Student: The target is a DUF4286 domain-containing protein from Actinomycetes.

Target sequence: MTKFHYVVLTNPVTGREDEFNDWYSNTHVHDVLRVPGFVAAQRFELAGAAQRAEPPYPWSYLALYEIETDDLPSVMDDLARRYNTDDMVISESMHPERLGLIYEAITDRHEAPAQAKS

Starting minibinder: SEKEKRQREFLIVQRIYALINGIHFDLRVHKAQGKPEEKFEKLLEEVEEVREEVKEAYEKGELAEEYAERFLEWLEELEEEIEEAVEEARKR

Structure prediction before any mutation:
């Protein structure tokens, strides 16, 4: 099976940040993971320090999904069939401006070497 | 300043790109769910709104010609896809 990362950049509606984060972390991530082909997910907030780029930063939140499939179009069609239904409720606290891109793995996952003990 | 102009253009580019991408994803959702033609016609309205935003940003000097041309081309292609979906929905 081929490995992909689905990178989703979002913002909350101004003033609805708690509602957005509660829905996303406790409901939405799990609804997405029920779609066959999605194998892992993690949410991230924009780091508060040490950004290489200067402000402004248009995206405050990242959801990173890992997908493993031989048929990516079928996986994404399944997600589309569920989106904003009882199977995958979409909160109005998510700003409509959002960006999702899917990247295919072109290497194995590389890890930093562990320090050897003598 | 030049830094402020570059920052403003960057935000405009990111916003427009996100709006077009969002319409494209909504089109995929509506097709997958067999939505009636009215849902696709709403997407055509959204395309027109984004087109107007691109033209206004260009006219104000806030968006370089190269970006404006690329976004307008993308919007035209998206509009054609939505119009095909409207026709398909009418046949259902």
């Amino acid at each position: 099976m081929t490995k992909f990362h689905y990178v989703v950049l979002t913002n909350p509606v101004t003033g609805r940040e708690d509602e957005f984060n509660d829905w996303y972390s406790n409901t939405h991530v799990h609804d997405v993971l029920r779609v066959p082909g999605f194998v892992a997910a993690q949410r991230f907030e924009l780091a508060g320090a040490a950004q290489r780029a200067e402000p402004p930063y248009p995206w405050s939140y990242l959801a990173l999904y890992e997908i493993e499939t031989d048929d990516l179009p079928s996986v994404m069609d399944d997600l589309a069939r569920r989106y904003n239904t009882d199977d995958m409720v979409i909160s109005e606290s998510m700003h409509p401006e959002r960006l999702g891109l899917i990247y295919e793995a072109i290497t194995d996952r590389h890890e930093a070497p562990a320090q050897a003990k003598s | 300043s030049e830094k402020e102009k570059r920052q403003r253009e960057f935000l405009i580019v990111q916003r427009i790109y996100a709006l077009i991408n969002g319409i494209h994803f909504d089109l995929r959702v509506h097709k997958a769910q067999g939505k009636p033609e009215e849902k696709f016609e709403k997407l055509l309205e959204e395309v027109e709104e984004v087109r107007e935003e691109v033209k206004e940003a260009y006219e104000k000097g806030e968006l370089a010609e190269e970006y404006a041309e690329r976004f307008l081309e993308w919007l035209e292609e998206l509009e054609e896809e939505i119009e095909e979906a409207v026709e398909e929905a009418r046949k259902r």

Tutor: Every structure and every effect on binding here is a model's prediction, with nothing measured.

Student: Judge the first step, L19K/A32D: does binding to the target drop?

Tutor: Yes, predicted binding drops. K19 lies against the target's E97, as the leucine does, but D32 brings a negative charge close to the target's D77, and repulsion may result. The binder's R15 also loses its salt bridge to E97. The starting design stays.

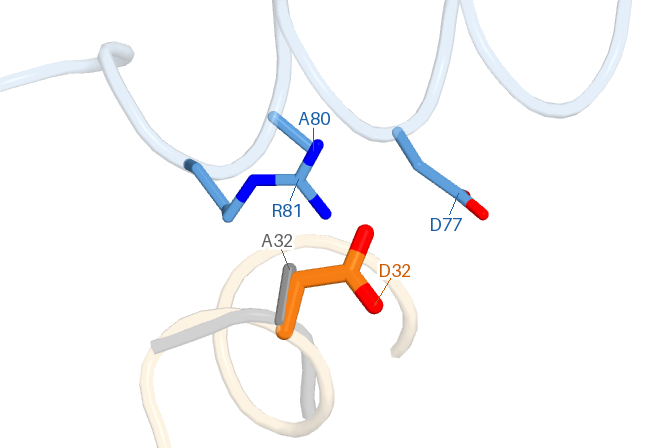
A32D beside target D77, A80 and R81, with the old side chain gray, the new one orange and target residues blue. The close-ups each come from a single predicted structure, whose polar contacts are dashed; the text counts only contacts that most of the models share.

Student: What happens to binding when the binder carries Q7E/V29F?

Tutor: It is predicted to deteriorate sharply. Q7 hydrogen-bonds to the backbone of target P55, and V29 nestles against target A80 and Y83. Phenylalanine may be too bulky there, but the variant cannot be placed reliably enough to tell.

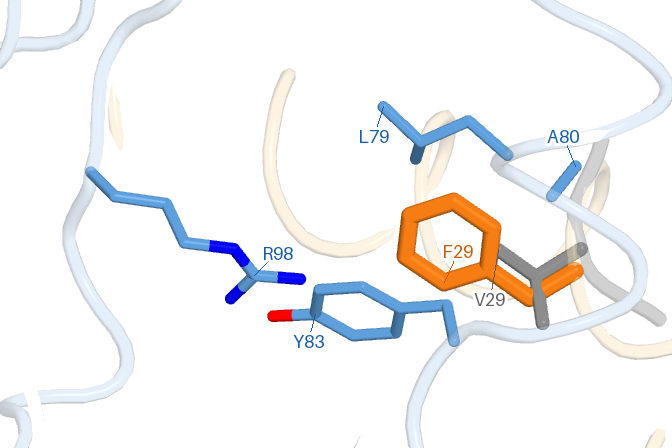
V29F with target L79, A80, Y83 and R98.

Student: What's the likely effect of R28K/V29M?

Tutor: A large predicted loss. Lysine keeps the charge but gives up arginine's salt bridge to target D77 and its contact with M76. M29 touches target Y83 but not A80, and the binder's F25 parts from target L79. Similar chemistry need not preserve the fit.

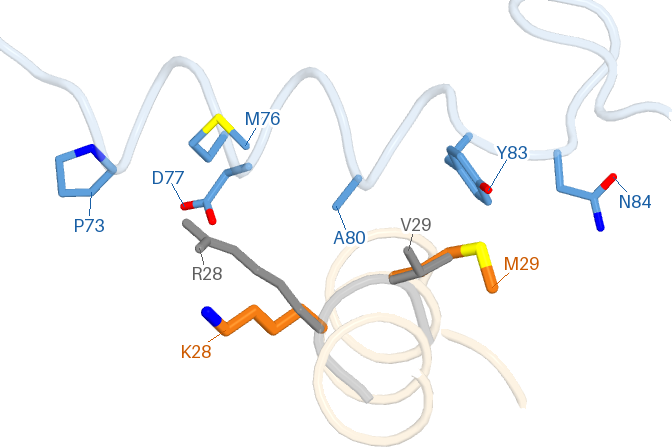
R28K/V29M with target M76, D77, A80 and Y83.

Student: Does binding drop with F25I/D26E?

Tutor: Yes, it is expected to. E26 preserves the salt bridge to target R98, whereas I25 loses the ring's packing against target L79 and Y83 and only grazes R98. That seems the likelier cost, even though the binder's N21 gains a hydrogen bond to the backbone of target G100.

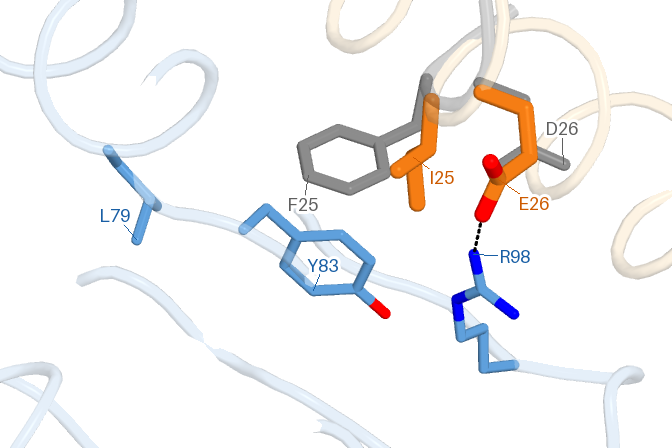
F25I/D26E with target L79, Y83 and R98.

Student: What happens with R28Y/A32Y?

Tutor: Modelled binding deteriorates. Y28 hydrogen-bonds to target D77, and Y32 rests on target D77, A80 and R81. These contacts may not make up for arginine's lost salt bridge and its packing against target M76.

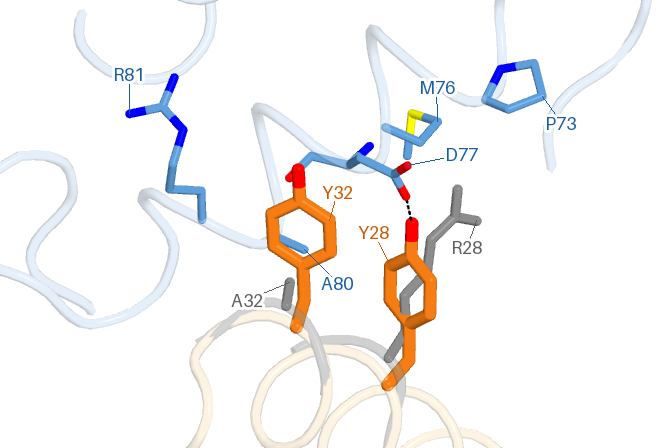
R28Y/A32Y with target M76, D77, A80 and R81.

Student: What's the likely effect of Q7K/R70G?

Tutor: No real change is predicted. K7 still leans on target P56 without the hydrogen bond to P55, suggesting that bond is dispensable. Position 70, in the binder's third helix, makes no lasting target contact either way. Neither edit is kept.

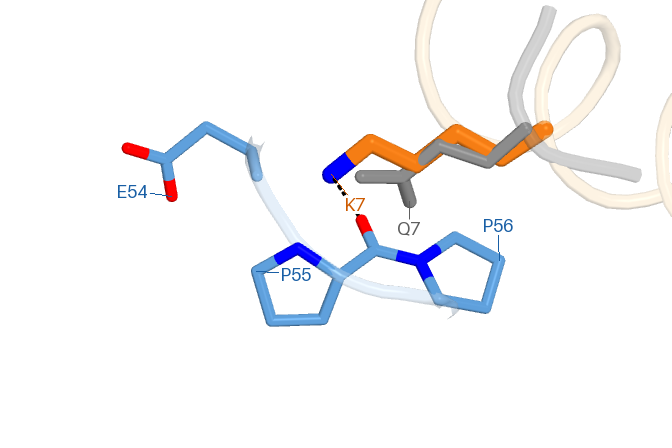
Q7K with target E54, P55 and P56.

Student: Judge A18Y/N21A: does binding drop?

Tutor: Yes, steeply, in the prediction. Y18 stays against target W59 and adds a hydrogen bond to E97, but A21 hardly reaches target L99, where asparagine packs. The binder's R15 and F25 also lose packing against target E97 and L79, respectively. Either edit could be responsible.

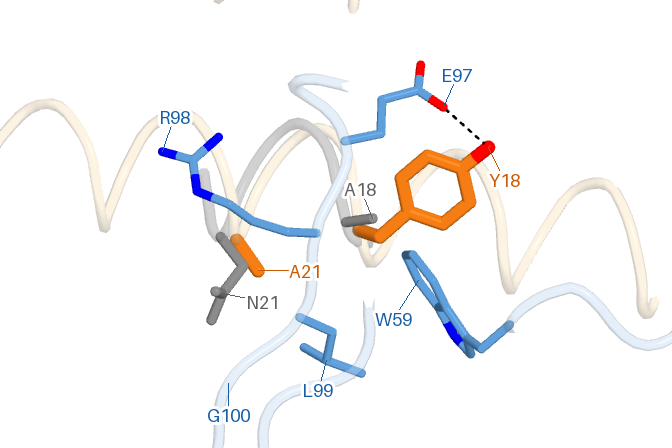
A18Y/N21A with target W59, E97 and L99.

Student: What happens when the binder carries H30N/A32N?

Tutor: Predicted binding improves greatly. N32 keeps alanine's packing against target A80 and R81 and hydrogen-bonds to both D77 and R81. A neutral amide can donate and accept hydrogen bonds, which plausibly suits these oppositely charged neighbours. The binder's N21 also bonds to the backbone of target G100. Position 30 has no stable target contact, though it could act indirectly. This becomes the best design so far, and the next step builds on it.

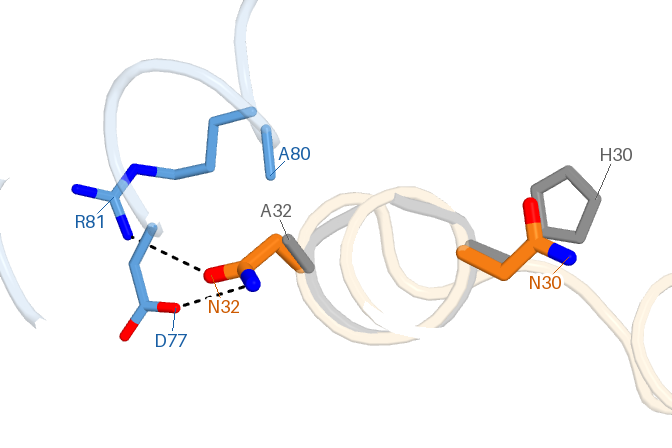
H30N/A32N with target D77, A80 and R81.

Student: What's the likely effect of Y17M/R28L?

Tutor: A predicted gain. L28 gives up arginine's salt bridge to target D77 and backbone hydrogen bond to P73, yet still covers M76 and A80, a nonpolar patch that may suit leucine. M17 only brushes target L99, where tyrosine packs, while the binder's Q14 gains a hydrogen bond to target W59. Both edits join the best design so far.

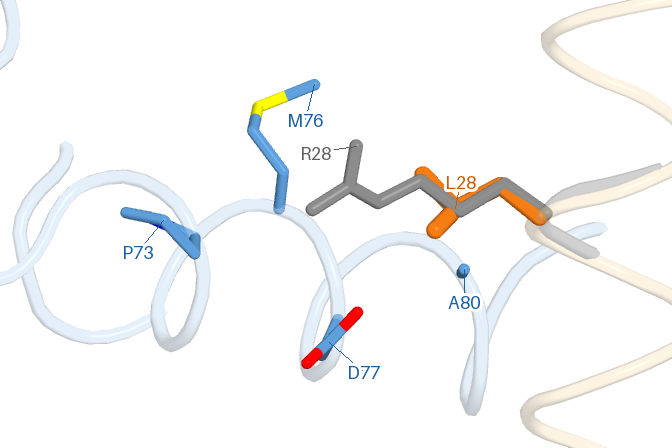
R28L with target P73, M76, D77 and A80.

Student: Does binding drop with V29Y/N32H?

Tutor: Yes, computed binding falls heavily, and the variant has no dependable placement. Tyrosine may crowd valine's spot against target A80 and Y83, and histidine may not reproduce asparagine's hydrogen bonds.

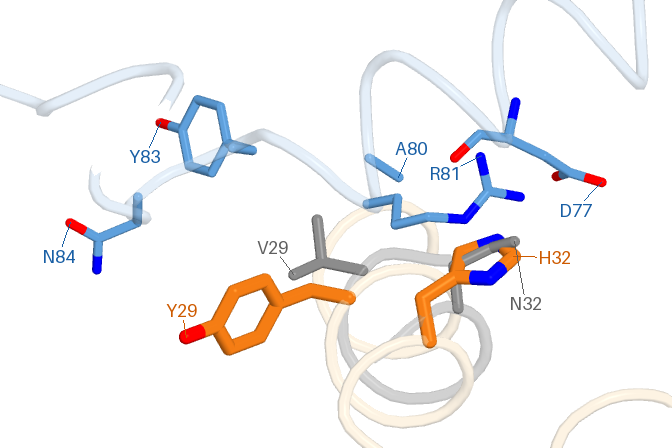
V29Y/N32H with target D77, A80, R81 and Y83.

Student: What happens with F25M/L28V?

Tutor: Binding is expected to deteriorate badly. M25 still meets target Y83 and adds R98, but the shorter V28 loses target M76 and only skims D77 and A80. Leucine's reach may matter, as may the flat ring at position 25.

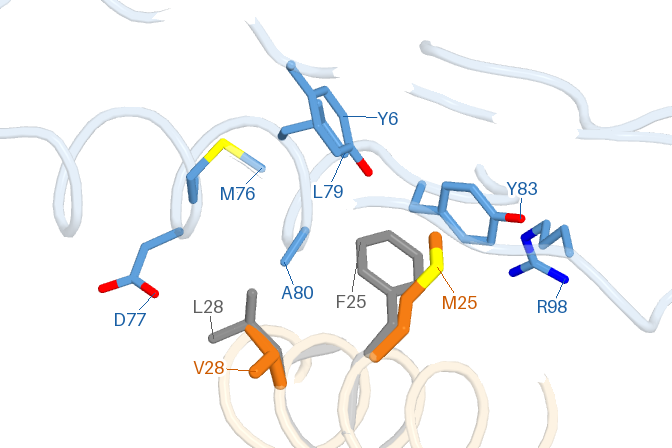
F25M/L28V with target M76, A80, Y83 and R98.

Student: What's the likely effect of Q14M/A18S?

Tutor: No real change in predicted binding. M14 stays on target P58 and trades the hydrogen bond to W59 for packing. S18 remains against W59 and adds a hydrogen bond to the backbone of target R98. The edits may offset each other or both be neutral, and they are not carried forward.

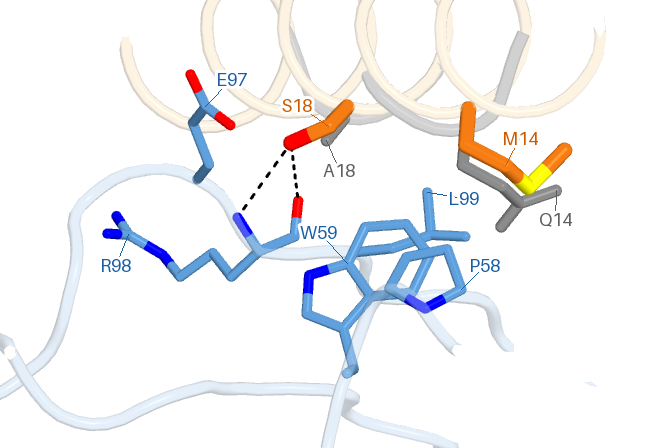
Q14M/A18S with target P58, W59 and R98.

Student: Judge Q14N/N32A: does binding drop?

Tutor: No, it holds steady in the model. N14 keeps glutamine's contacts with target P58 and W59, while A32 loses the hydrogen bonds to target D77 and R81. The contacts don't explain this level result, which cautions against crediting N32 alone for the earlier gain. The best design so far is unchanged.

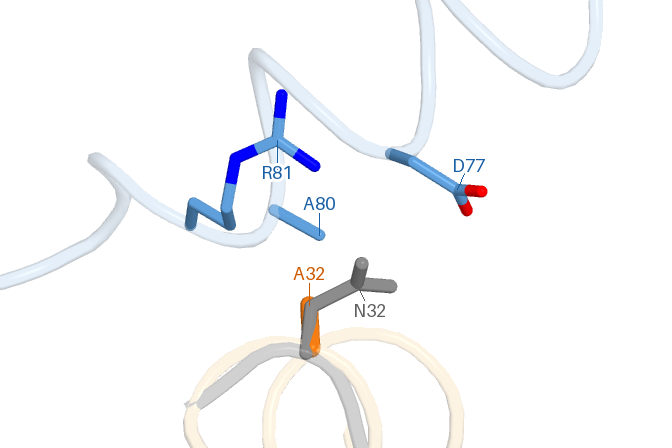
N32A with target D77, A80 and R81.

Student: What happens when the binder carries F10M/N32S?

Tutor: Predicted binding deteriorates. M10 loses the ring's contact with target P58, and S32 touches target A80 and R81 without asparagine's hydrogen bonds. Since alanine at 32 appears tolerated, the missing ring is the stronger suspect; aromatic faces often stack well on proline.

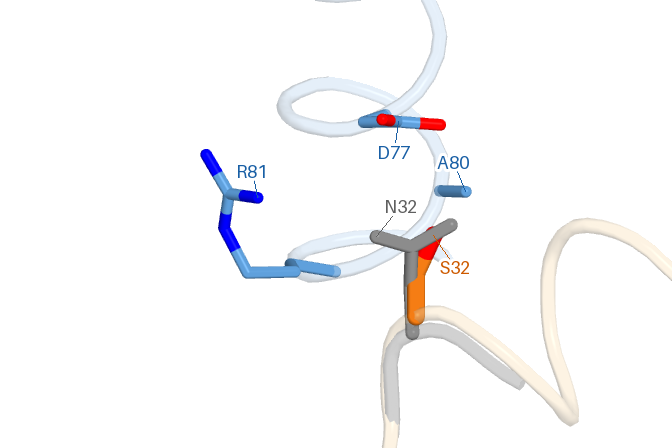
N32S with target D77, A80 and R81.

Student: What's the likely effect of N21E/F25A?

Tutor: A large computed loss, with no trustworthy bound arrangement. Alanine removes the ring that meets target Y83. Glutamate puts a charge where N21 touches target L99 and bonds to the G100 backbone, and its side chain cannot donate a hydrogen bond. Two neighbouring anchors may fail together.

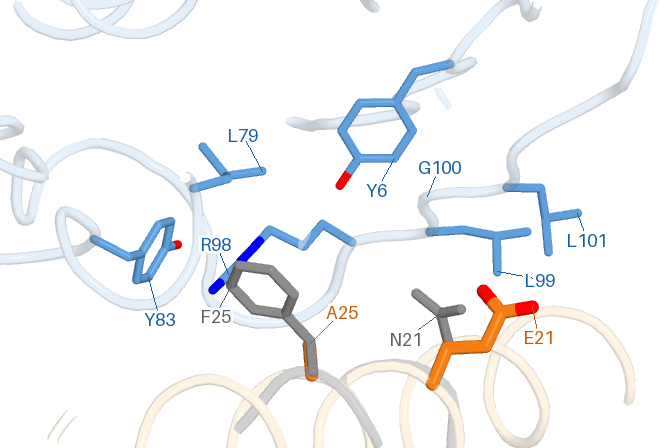
N21E/F25A laid onto the earlier design's pose, with target Y83, L99 and G100.

Student: Does binding drop with F10Y/L11V?

Tutor: No, it is predicted to hold steady. Y10 still sits on target P58, and V11 on target P56. These loop prolines seem to accept either ring at 10 and a smaller nonpolar group at 11. The edits are not kept.

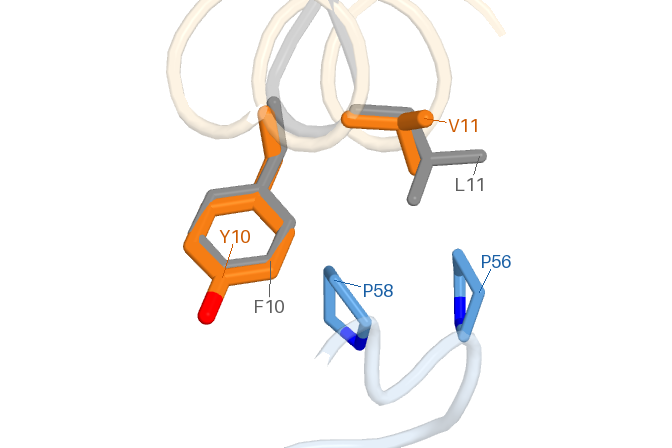
F10Y/L11V with target P56 and P58.

Student: What happens with F10I/Q33E?

Tutor: Modelled binding deteriorates severely, and where the variant sits is uncertain. Isoleucine removes the ring from target P58. Q33 hydrogen-bonds to the backbone of target A80, R81 and Y83, and glutamate, despite its similar shape, would be a poor partner for backbone carbonyls. Both edits could contribute.

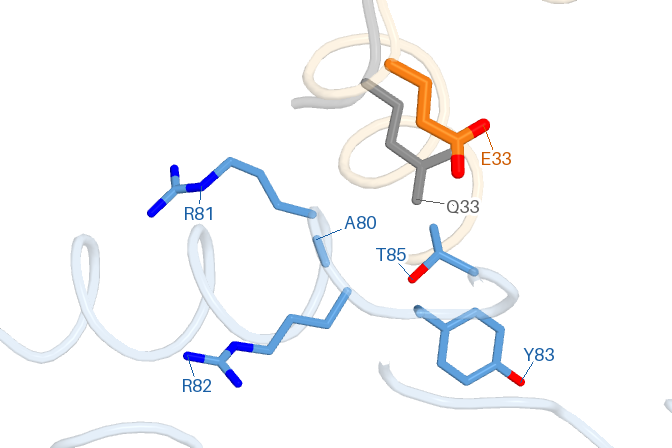
Q33E with target A80, R81 and Y83.

Student: What's the likely effect of N21F/Q33M?

Tutor: A large loss is predicted. F21 spreads over target R98, L99 and G100 but lacks the backbone hydrogen bond, and M33 keeps no regular contact with the target. Extra nonpolar packing apparently cannot replace what the two amides supply.

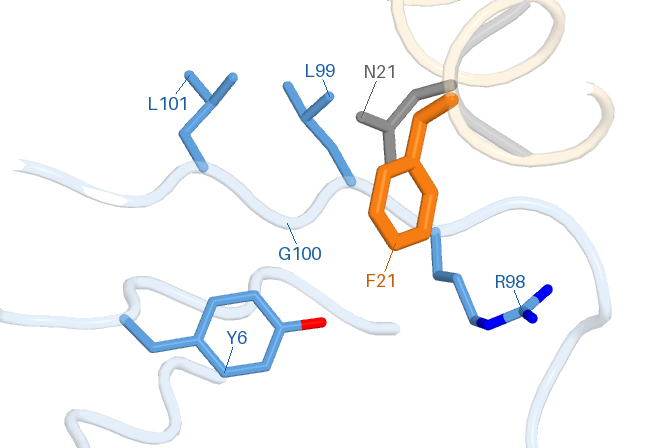
N21F with target R98, L99 and G100.

Student: Judge L28F/V29Y: does binding drop?

Tutor: Yes, predicted binding plunges, and no convincing complex emerges. Two rings replace the smaller side chains that fit against target M76, A80 and Y83, so crowding against the target's helix is a reasonable guess.

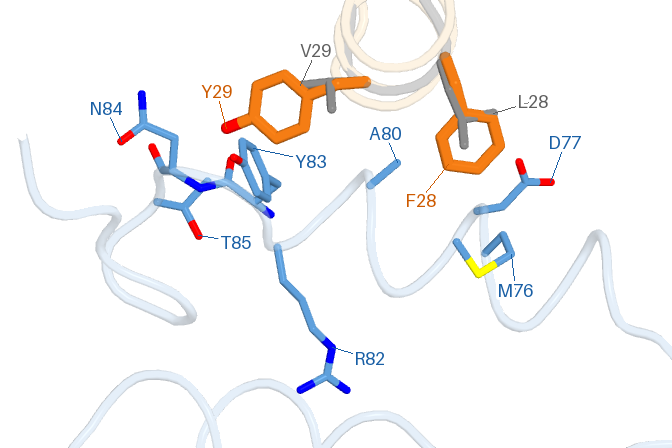
L28F/V29Y laid onto the earlier design's pose, with target M76, A80 and Y83.

Student: Which design is best overall?

Tutor: The one carrying Y17M/R28L/H30N/A32N, which is predicted to bind far better than the start, with a confidently modelled interface.

Final sequence: SEKEKRQREFLIVQRIMALINGIHFDLLVNKNQGKPEEKFEKLLEEVEEVREEVKEAYEKGELAEEYAERFLEWLEELEEEIEEAVEEARKR

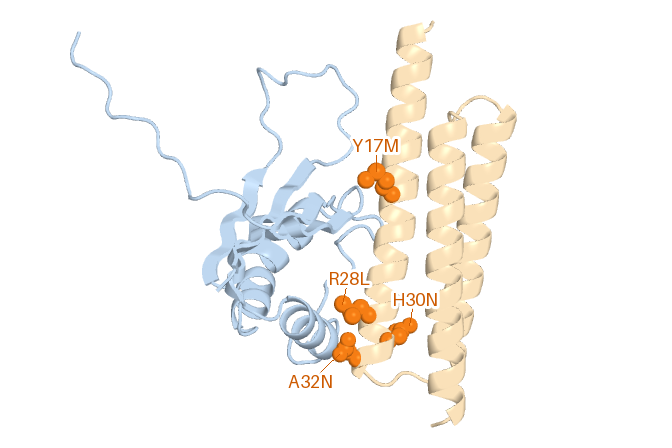
The final complex, with the target pale blue, the binder pale orange and side chains that differ from the start as orange spheres.

Student: So what does this target want from a binder?

Tutor: The predictions favor a single helix that mixes snug nonpolar packing with neutral amides. Near its start, they favor an aromatic ring at binder position 10 against target P58, and leucine or valine at 11 against P56. Position 14 tolerates several side chains, and alanine or serine at 18 fits beside target W59. Further along, they favor F25 against target Y83, L28 against target M76 and A80, and a compact V29 against target A80 and Y83.

The favored amides are binder N21 and Q33, which both hydrogen-bond to the target's backbone, and N32 between target D77 and R81, although alanine appears to serve at 32 as well.

The predictions argue against larger residues at 29, losing the rings at 10 and 25, replacing the amides at 21 and 33, and placing an acid beside target D77. Because every step pairs two edits, each preference for a single position remains an inference.